Designing a nanobody against the PAS domain S-box protein of Pseudomonas viridiflava

Target sequence: LQLSEEKFAKAFHASPDGLTISRVRDGVILEVNEGFSRITGYTEKQCLERSTLDLGIWADLSERQAVIEHIKRHGSVHEFRTRIRGSEGNIRLCELSAHPVLIDGEGCLLTISRDVT

Starting nanobody, numbered sequentially rather than by an antibody scheme: EVQLVESGGGLVQAGGSLRLSCAASGFTVSDYTMTWYRQAPGKEREWVAAILLLDLIVYADSVKGRFTISRDNSKNTVYLQMNSLKPEDTAVYYCNVLLYRNYKDKESYWGQGTQVTVSS

Modelled complex:
């Protein structure tokens, strides 16, 4: 089932949760919504074409690895508690859900972050 | 030269199984997204399963639980195990790779396809 491009864009940008789409091969961020910017303090310009590793968003890289392993085992991850470092160094506790997706034949992760601090 | 050769298609009764193979040359299968697509007569080509870098896997809803994608790096080959086949799975199945020439430039390469026909 495929949603129209307009419906997807509206839902993505209207969501109160932080959403990103990133490439699996290098982690580069292709899309962010306003919710992600509110949680992290990073603007869309600061995120696009940068990886989550470059931005230092993962407070603990072992948690990033655990998320990847969980997706490999189960196909996705739901409500994984992790610490996210914002643009001013502030740490936020988030519930992270992530789903691998294909976008124009490219392997991507759709990631949903809910601030639970 | 990039080349993808699909095999393993055939005629099978509903409920049966087939295993498709995609033998690749000119690139290493573990370095790129490899995707199986299918195209039924009169329909648009649609993806059914992909294996991504880090061995992450995506299935289309219509095949989830019935199809399994895998790869064998020693043979540079990607497989699609198709179980519990239904007549609506009848299609030509294509293997695809998405290659990167640089950060932004991407190019898809396709095999010739293998026919799968599921009879009731």
């Amino acid at each position: 089932l495929q949603l129209s491009e307009e419906k997807f864009a509206k839902a993505f940008h209207a969501s109160p949760d932080g959403l990103t789409i990133s490439r699996v091969r290098d982690g580069v961020i292709l899309e962010v919504n306003e919710g992600f910017s509110r949680i992290t303090g990073y603007t869309e310009k600061q995120c696009l074409e940068r990886s989550t590793l470059d931005l230092g968003i993962w407070a603990d890289l072992s948690e990033r690895q655990a998320v990847i392993e969980h997706i490999k085992r189960h196909g996705s991850v739901h409500e994984f508690r992790t610490r996210i470092r914002g643009s001013e160094g502030n740490i936020r506790l988030c519930e992270l859900s992530a789903h691998p997706v294909l976008i124009d034949g490219e392997g991507c992760l759709l990631t949903i972050s809910r601030d639970v601090t | 030269e990039v080349q993808l050769v699909e095999s393993g298609g055939g005629l099978v009764q509903a409920g049966g199984s087939l295993r498709l193979s995609c033998a690749a040359s000119g690139f290493t299968v573990s370095d790129y997204t490899m995707t199986w697509y299918r195209q039924a007569p009169g329909k648009e080509r649609e993806w059914v399963a992909a294996i991504l870098l880090l061995d992450l896997i995506v299935y289309a809803d219509s095949v989830k639980g019935r199809f399994t994608i895998s790869r064998d790096n020693s043979k540079n080959t990607v497989y699609l195990q198709m179980n519990s086949l239904k007549p609506e799975d009848t299609a030509v199945y294509y293997c695809n790779v998405l290659l990167y020439r640089n950060y932004k430039d991407k190019e898809s390469y396709w095999g010739q396809g293998t026919q799968v026909t599921v009879s009731s």

The structures were computed rather than measured, so every effect on binding is a prediction.

1. Changing the nanobody's valine 58 to isoleucine was inconsequential for predicted binding. Val58, in CDR2, rested against Pro100 and Val101 on a strand of the target. Isoleucine also reached the target's Leu102, but the extra nonpolar contact brought no clear benefit, and the starting design was retained.

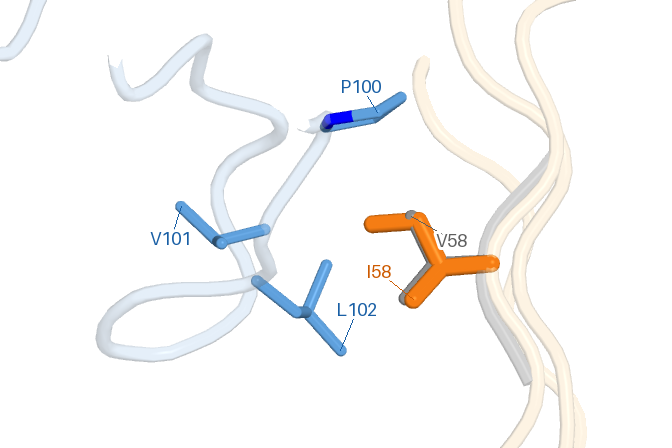
Valine 58 to isoleucine, with the old side chain in gray, the new one in orange, and target Pro100, Val101 and Leu102 in blue. Only one of the repeated predictions is pictured each time, with dashes for its possible hydrogen bonds; the text goes by what most predictions agree on, which may be fewer bonds.

2. The verdict on tyrosine 103 to proline was improved predicted binding. In CDR3, Tyr103 had leaned on the target's Arg23 and made a backbone hydrogen bond with its Arg25, whereas proline had no lasting contact with the target. The contacts do not explain the gain, though proline may have steadied a useful loop shape. Pro103 was carried forward.

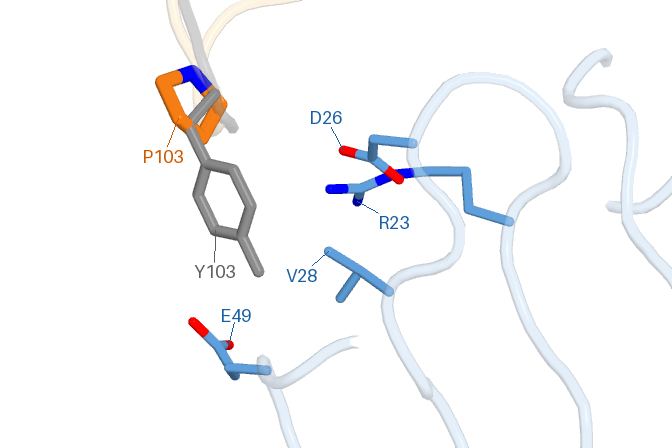
Tyrosine 103 to proline, shown with target Arg23, Asp26, Val28 and Glu49.

3. The mutant combining threonine 33 to leucine with leucine 53 to lysine was expected to bind far less avidly than the best design so far. Thr33 in CDR1 had grazed target Leu102, Gly105 and Gly107, while Leu53 in CDR2 lay against target Arg25. The variant could not be placed reliably on the target and was dropped. Crowding by the leucine and repulsion between lysine and arginine were both plausible, but the pairing left the cause open.

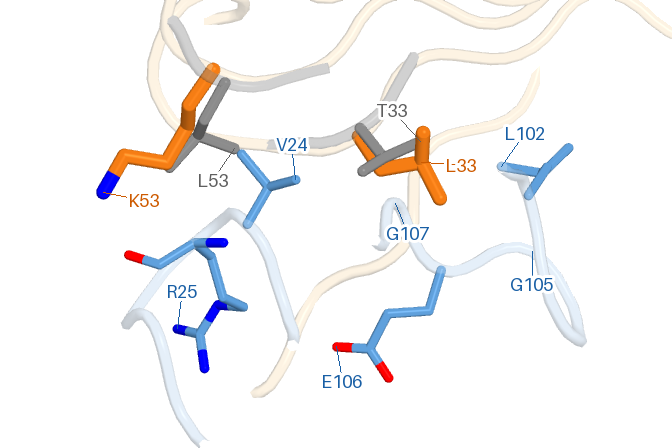
Threonine 33 to leucine and leucine 53 to lysine, overlaid on the earlier pose near target Val24, Arg25, Leu102 and Gly107.

4. Predicted affinity for the alanine 50 to phenylalanine variant went down sharply. The methyl group of Ala50, in CDR2, had sat against the target's Leu102, and with phenylalanine no convincing complex emerged. There was probably too little room for an aromatic ring, and alanine stayed.

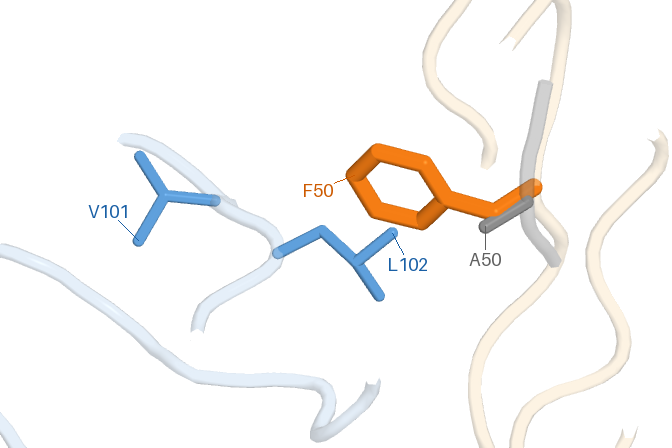
Alanine 50 to phenylalanine beside target Val101 and Leu102.

5. With leucine 52 changed to proline, the binder was predicted to underperform the best design so far by a wide margin. Leu52 in CDR2 had covered target Gly107, where the lack of a side chain allows a close approach to the strand. The variant had no dependable binding position, perhaps because proline both removed that cover and bent the CDR2 backbone. Leucine was kept.

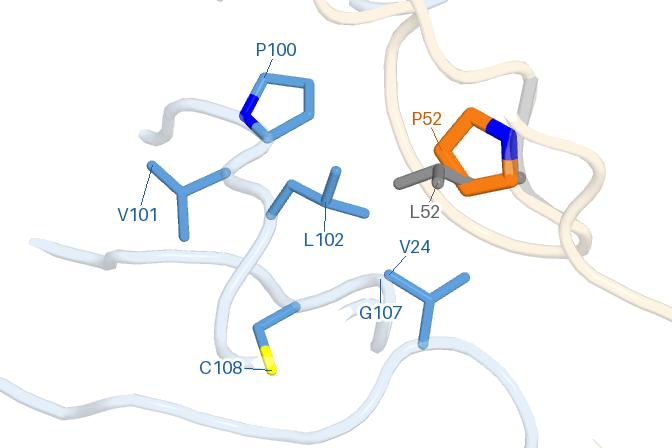
Leucine 52 to proline, superimposed on the earlier pose with target Val24, Leu102, Gly107 and Cys108.

6. For modelled binding, leucine 56 to phenylalanine together with valine 58 to isoleucine was beneficial. Leu56 in CDR2 had touched target Val24, Ile71, Lys72 and Pro100. Phenylalanine kept those partners and added Ile68 and Leu109, apparently filling more of a mostly hydrophobic patch between the target's helix and strands. The binder's Ile58 met target Pro100 and Val101 just as valine had. Since that replacement alone had been neutral in trial 1, the ring was the likelier source of the gain. Both were carried forward.

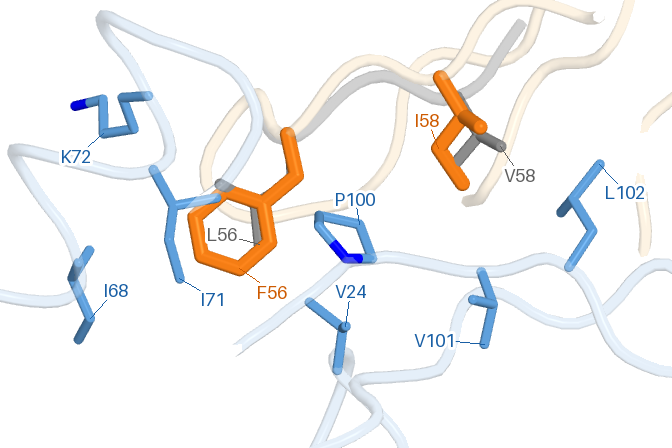
Leucine 56 to phenylalanine and valine 58 to isoleucine among target Val24, Ile68, Ile71, Lys72, Pro100, Val101 and Leu102.

7. For leucine 53 to glutamate, the computed verdict was improved binding. The binder's Leu53 had lain against target Arg25, and glutamate held that contact while also meeting target Val24. An acidic side chain plausibly suited the positively charged arginine better, although no salt bridge was seen. Glu53 joined the best design so far.

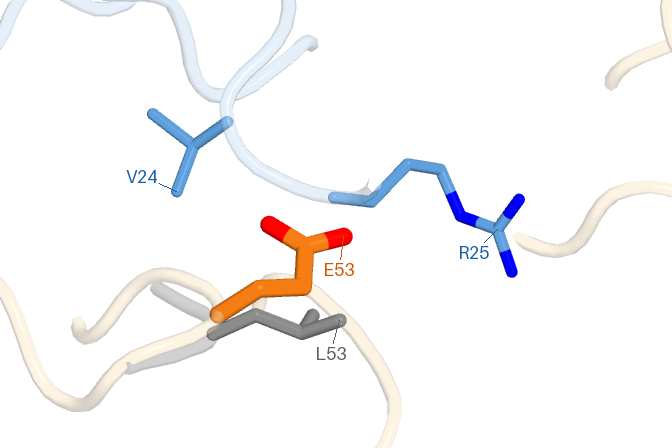
Leucine 53 to glutamate next to target Val24 and Arg25.

8. The aspartate 55 to glycine mutant was expected to bind about as well as the best design so far. Asp55 in CDR2 only brushed the target's Lys72, and glycine did the same. Despite the opposite charge nearby, the carboxylate seemed to contribute little. The replacement was not adopted.

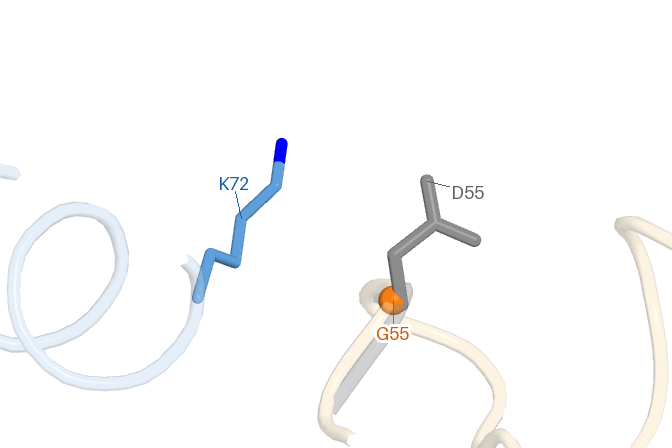
Aspartate 55 to glycine near target Lys72.

9. Predicted affinity fell steeply when isoleucine 58 to glycine was combined with leucine 98 to tryptophan. In the best design so far, Ile58 spanned target Pro100, Val101 and Leu102, and Leu98 in CDR3 rested on target Glu106. The variant yielded no trustworthy bound arrangement and was discarded. One replacement removed a side chain and the other added bulk, and this trial could not separate their effects.

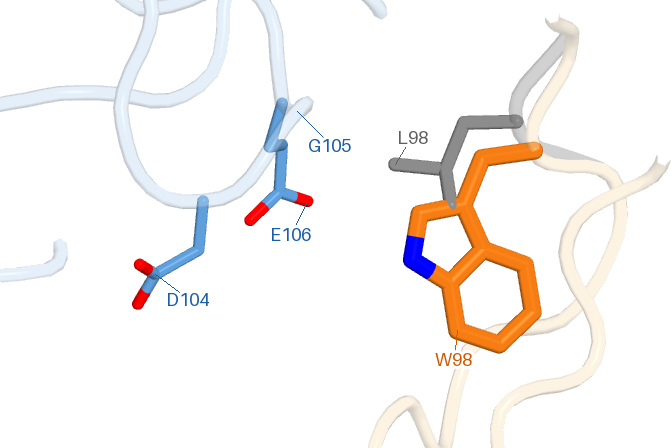
Leucine 98 to tryptophan, laid onto the earlier pose beside target Asp104, Gly105 and Glu106.

10. On its own, isoleucine 58 to glycine was very harmful to predicted binding. Without the side chain that had covered target Pro100, Val101 and Leu102, the nanobody again lacked a well-defined position. Lost hydrophobic packing, possibly with a looser backbone, was the likely cause. This replacement was enough to account for the loss in trial 9, leaving the tryptophan's own effect unknown. Isoleucine remained.

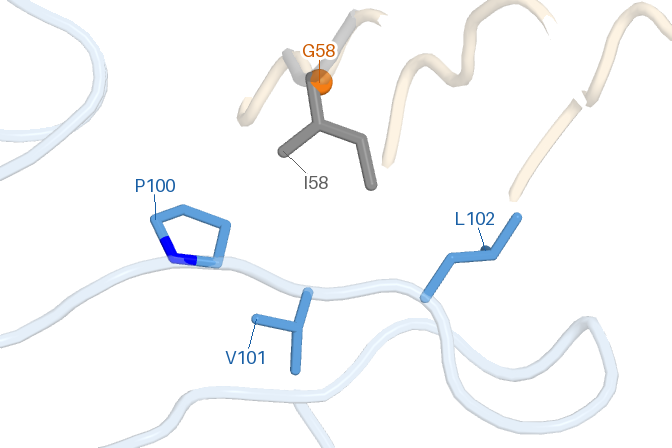
Isoleucine 58 to glycine, overlaid on the earlier pose with target Pro100, Val101 and Leu102.

11. The verdict on the binder's tyrosine 100 to asparagine was essentially unchanged predicted binding. This CDR3 tyrosine had pressed against target Arg23, Arg25 and Glu106 and formed a hydrogen bond with the glutamate. Asparagine gave up the packing but made hydrogen bonds to Arg25 and Glu106, including a backbone bond with the arginine. Elsewhere, the binder's Thr33 gained a hydrogen bond to the backbone of target Gly107. The polar contacts may have offset the lost ring, and tyrosine was retained.

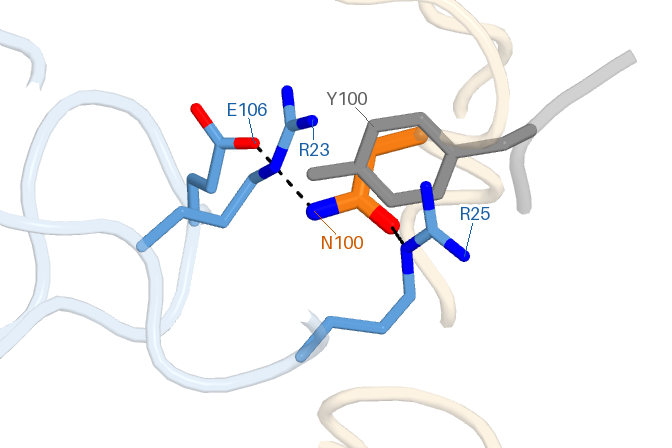
Tyrosine 100 to asparagine among target Arg23, Arg25 and Glu106.

12. The alanine 50 to glutamate mutant was predicted to bind much less avidly than the best design so far. Alanine had fitted against target Leu102, but glutamate gave no credible complex and was set aside. Burying a charge beside leucine is generally costly. Because uncharged phenylalanine had also fared badly here, however, limited space was the simplest explanation for both.

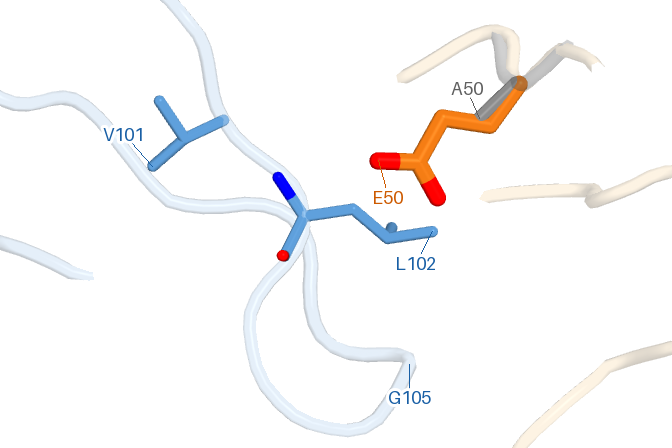
Alanine 50 to glutamate, placed on the earlier pose near target Val101, Leu102 and Gly105.

13. Computed affinity for the variant with phenylalanine 56 to isoleucine and serine 108 to arginine went far down. Isoleucine still touched target Ile71 and Pro100 but lost the ring's contacts with Val24, Ile68, Lys72 and Leu109. In CDR3, Ser108 had no stable partner on the target, whereas arginine lay against target Asp104 and formed a hydrogen bond to its backbone. Poorer filling of the hydrophobic patch seemed the likelier cause, though neither replacement was tested alone. Neither was kept.

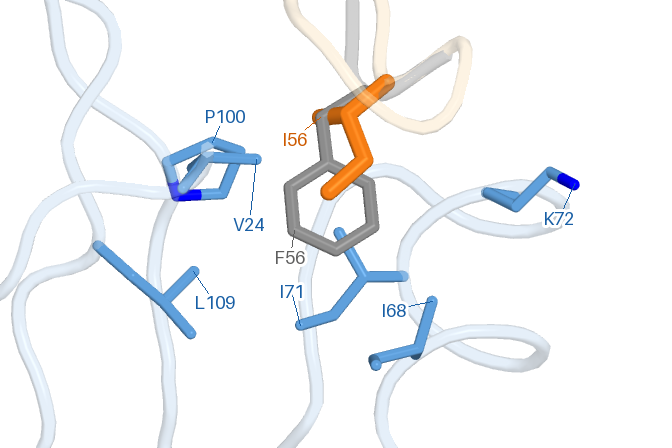
Phenylalanine 56 to isoleucine with target Val24, Ile68, Ile71, Lys72, Pro100 and Leu109.

14. The binder with lysine 104 changed to arginine roughly matched the best design so far in predicted binding. Lys104 in CDR3 had only skimmed target Glu49, and arginine formed a salt bridge with it. Such a pairing on a target loop may barely repay the cost of shedding water and restraining flexible side chains. Lysine stayed.

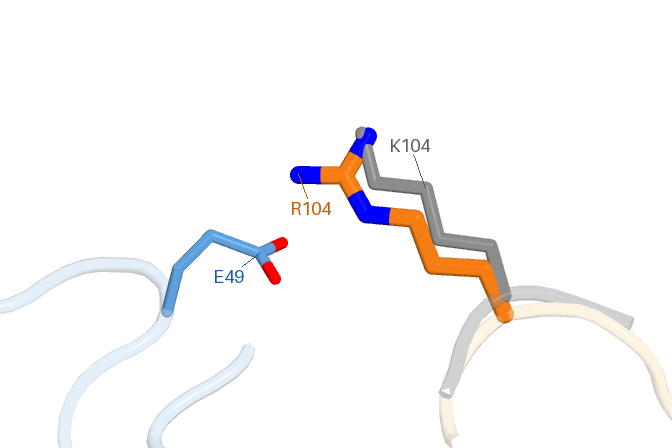
Lysine 104 to arginine beside target Glu49.

15. Changing aspartate 31 to leucine made no appreciable difference to modelled binding. Asp31 in CDR1 had made glancing contact with target Arg25, and leucine found no consistent partner. The position appeared too peripheral for either charge or hydrophobicity to matter much, and aspartate was left in place.

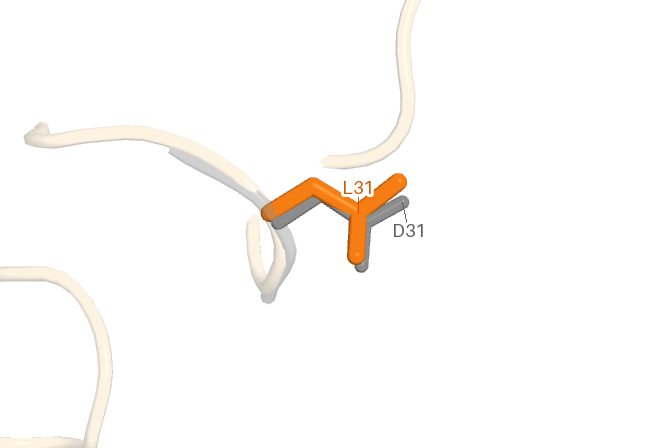
Aspartate 31 to leucine, with no target residue close enough to be drawn.

16. For the return from isoleucine 58 to valine, the verdict was about the same predicted binding. Isoleucine had reached target Pro100, Val101 and Leu102, while valine touched only the proline. Either branched side chain seemed sufficient where glycine had not been. The result also strengthened the case that the binder's Phe56 had supplied the gain in trial 6. The design kept Ile58.

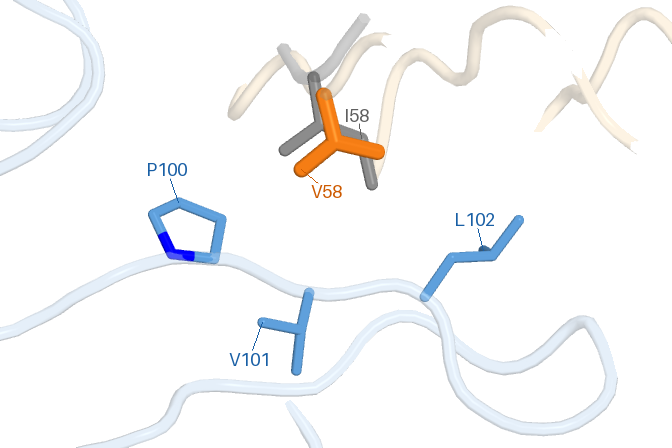
Isoleucine 58 to valine alongside target Pro100, Val101 and Leu102.

17. The leucine 54 to threonine mutant was expected to bind far more weakly than the best design so far. Both side chains at this CDR2 position touched target Val24, and the binder's Leu52 even gained contact with that valine, so the contacts do not explain the drop. The smaller, more polar threonine may have buried the nonpolar surface less well. Leucine was retained.

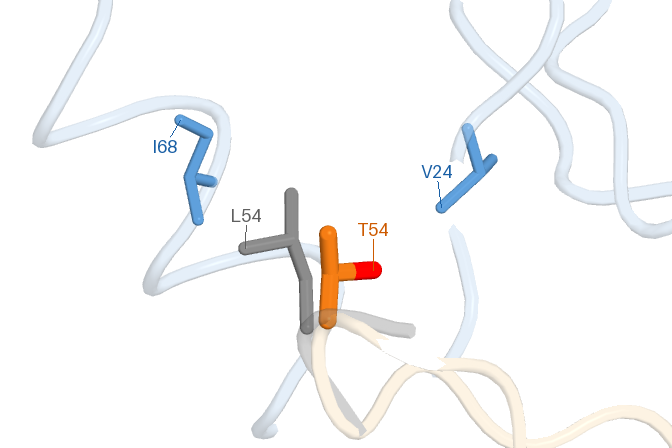
Leucine 54 to threonine near target Val24 and Ile68.

18. Predicted affinity dropped heavily with leucine 54 to proline plus lysine 106 to arginine. The binder's Leu54 had rested on target Val24, and its Lys106, in CDR3, had formed a salt bridge with target Glu106. No reliable binding mode was found for the variant. Arginine preserves the positive charge and position 54 had already proved sensitive, so proline was the stronger suspect, although its effect was not isolated. Both replacements were dropped.

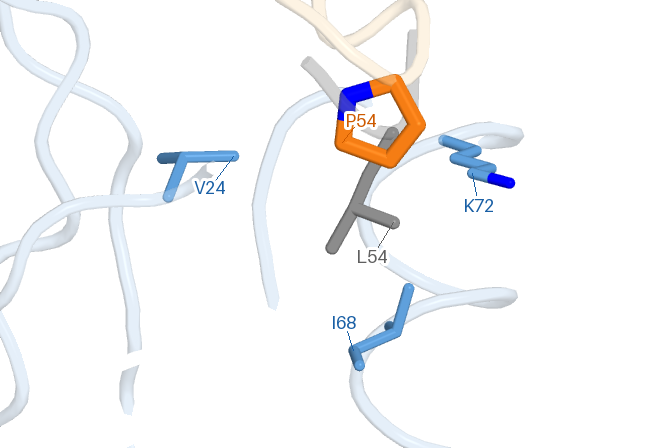
Leucine 54 to proline with target Val24, Ile68 and Lys72.

The best design overall was the one from trial 7, carrying leucine 53 to glutamate, leucine 56 to phenylalanine, valine 58 to isoleucine and tyrosine 103 to proline. It was predicted to bind far better than the starting nanobody, and its interface was modelled with confidence.

Final sequence: EVQLVESGGGLVQAGGSLRLSCAASGFTVSDYTMTWYRQAPGKEREWVAAILELDFIIYADSVKGRFTISRDNSKNTVYLQMNSLKPEDTAVYYCNVLLYRNPKDKESYWGQGTQVTVSS

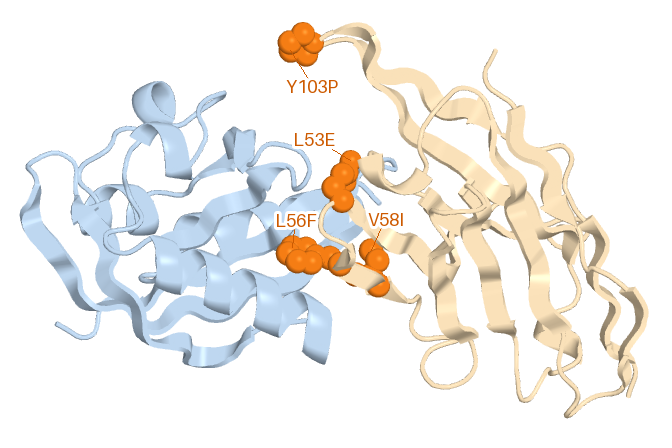
The whole final complex, with the target in pale blue, the binder in pale orange and the side chains that differ from the start as orange spheres.

Against this target, the predictions favored a closely fitted, largely hydrophobic CDR2. Binder position 56 did best with phenylalanine, whose ring spanned target Val24, Ile68, Ile71, Lys72, Pro100 and Leu109. Position 58 took either valine or isoleucine against target Pro100. Position 50 favored a small alanine, which shared target Leu102 with the binder's framework Trp47. Leucine was preferred at binder positions 52 and 54, over target Gly107 and Val24 respectively, while glutamate did better than leucine at 53, beside target Arg25.

CDR3 met the charged part of the site. The binder's Leu98, Tyr100 and Lys106 engaged target Glu106 through packing, hydrogen bonding and a salt bridge, and a hydrogen-bonding asparagine served about as well as the tyrosine. Proline was favored at binder position 103 despite having no steady contact.

The predictions argued against bulk or charge at binder position 50, proline at 52, threonine at 54 and glycine at 58. Proline at 54, isoleucine at 56 and the pairing of leucine at 33 with lysine at 53 were also suspect, though only from combined replacements. Changes at peripheral positions 31, 55 and 104 offered little predicted benefit, even when they added a salt bridge.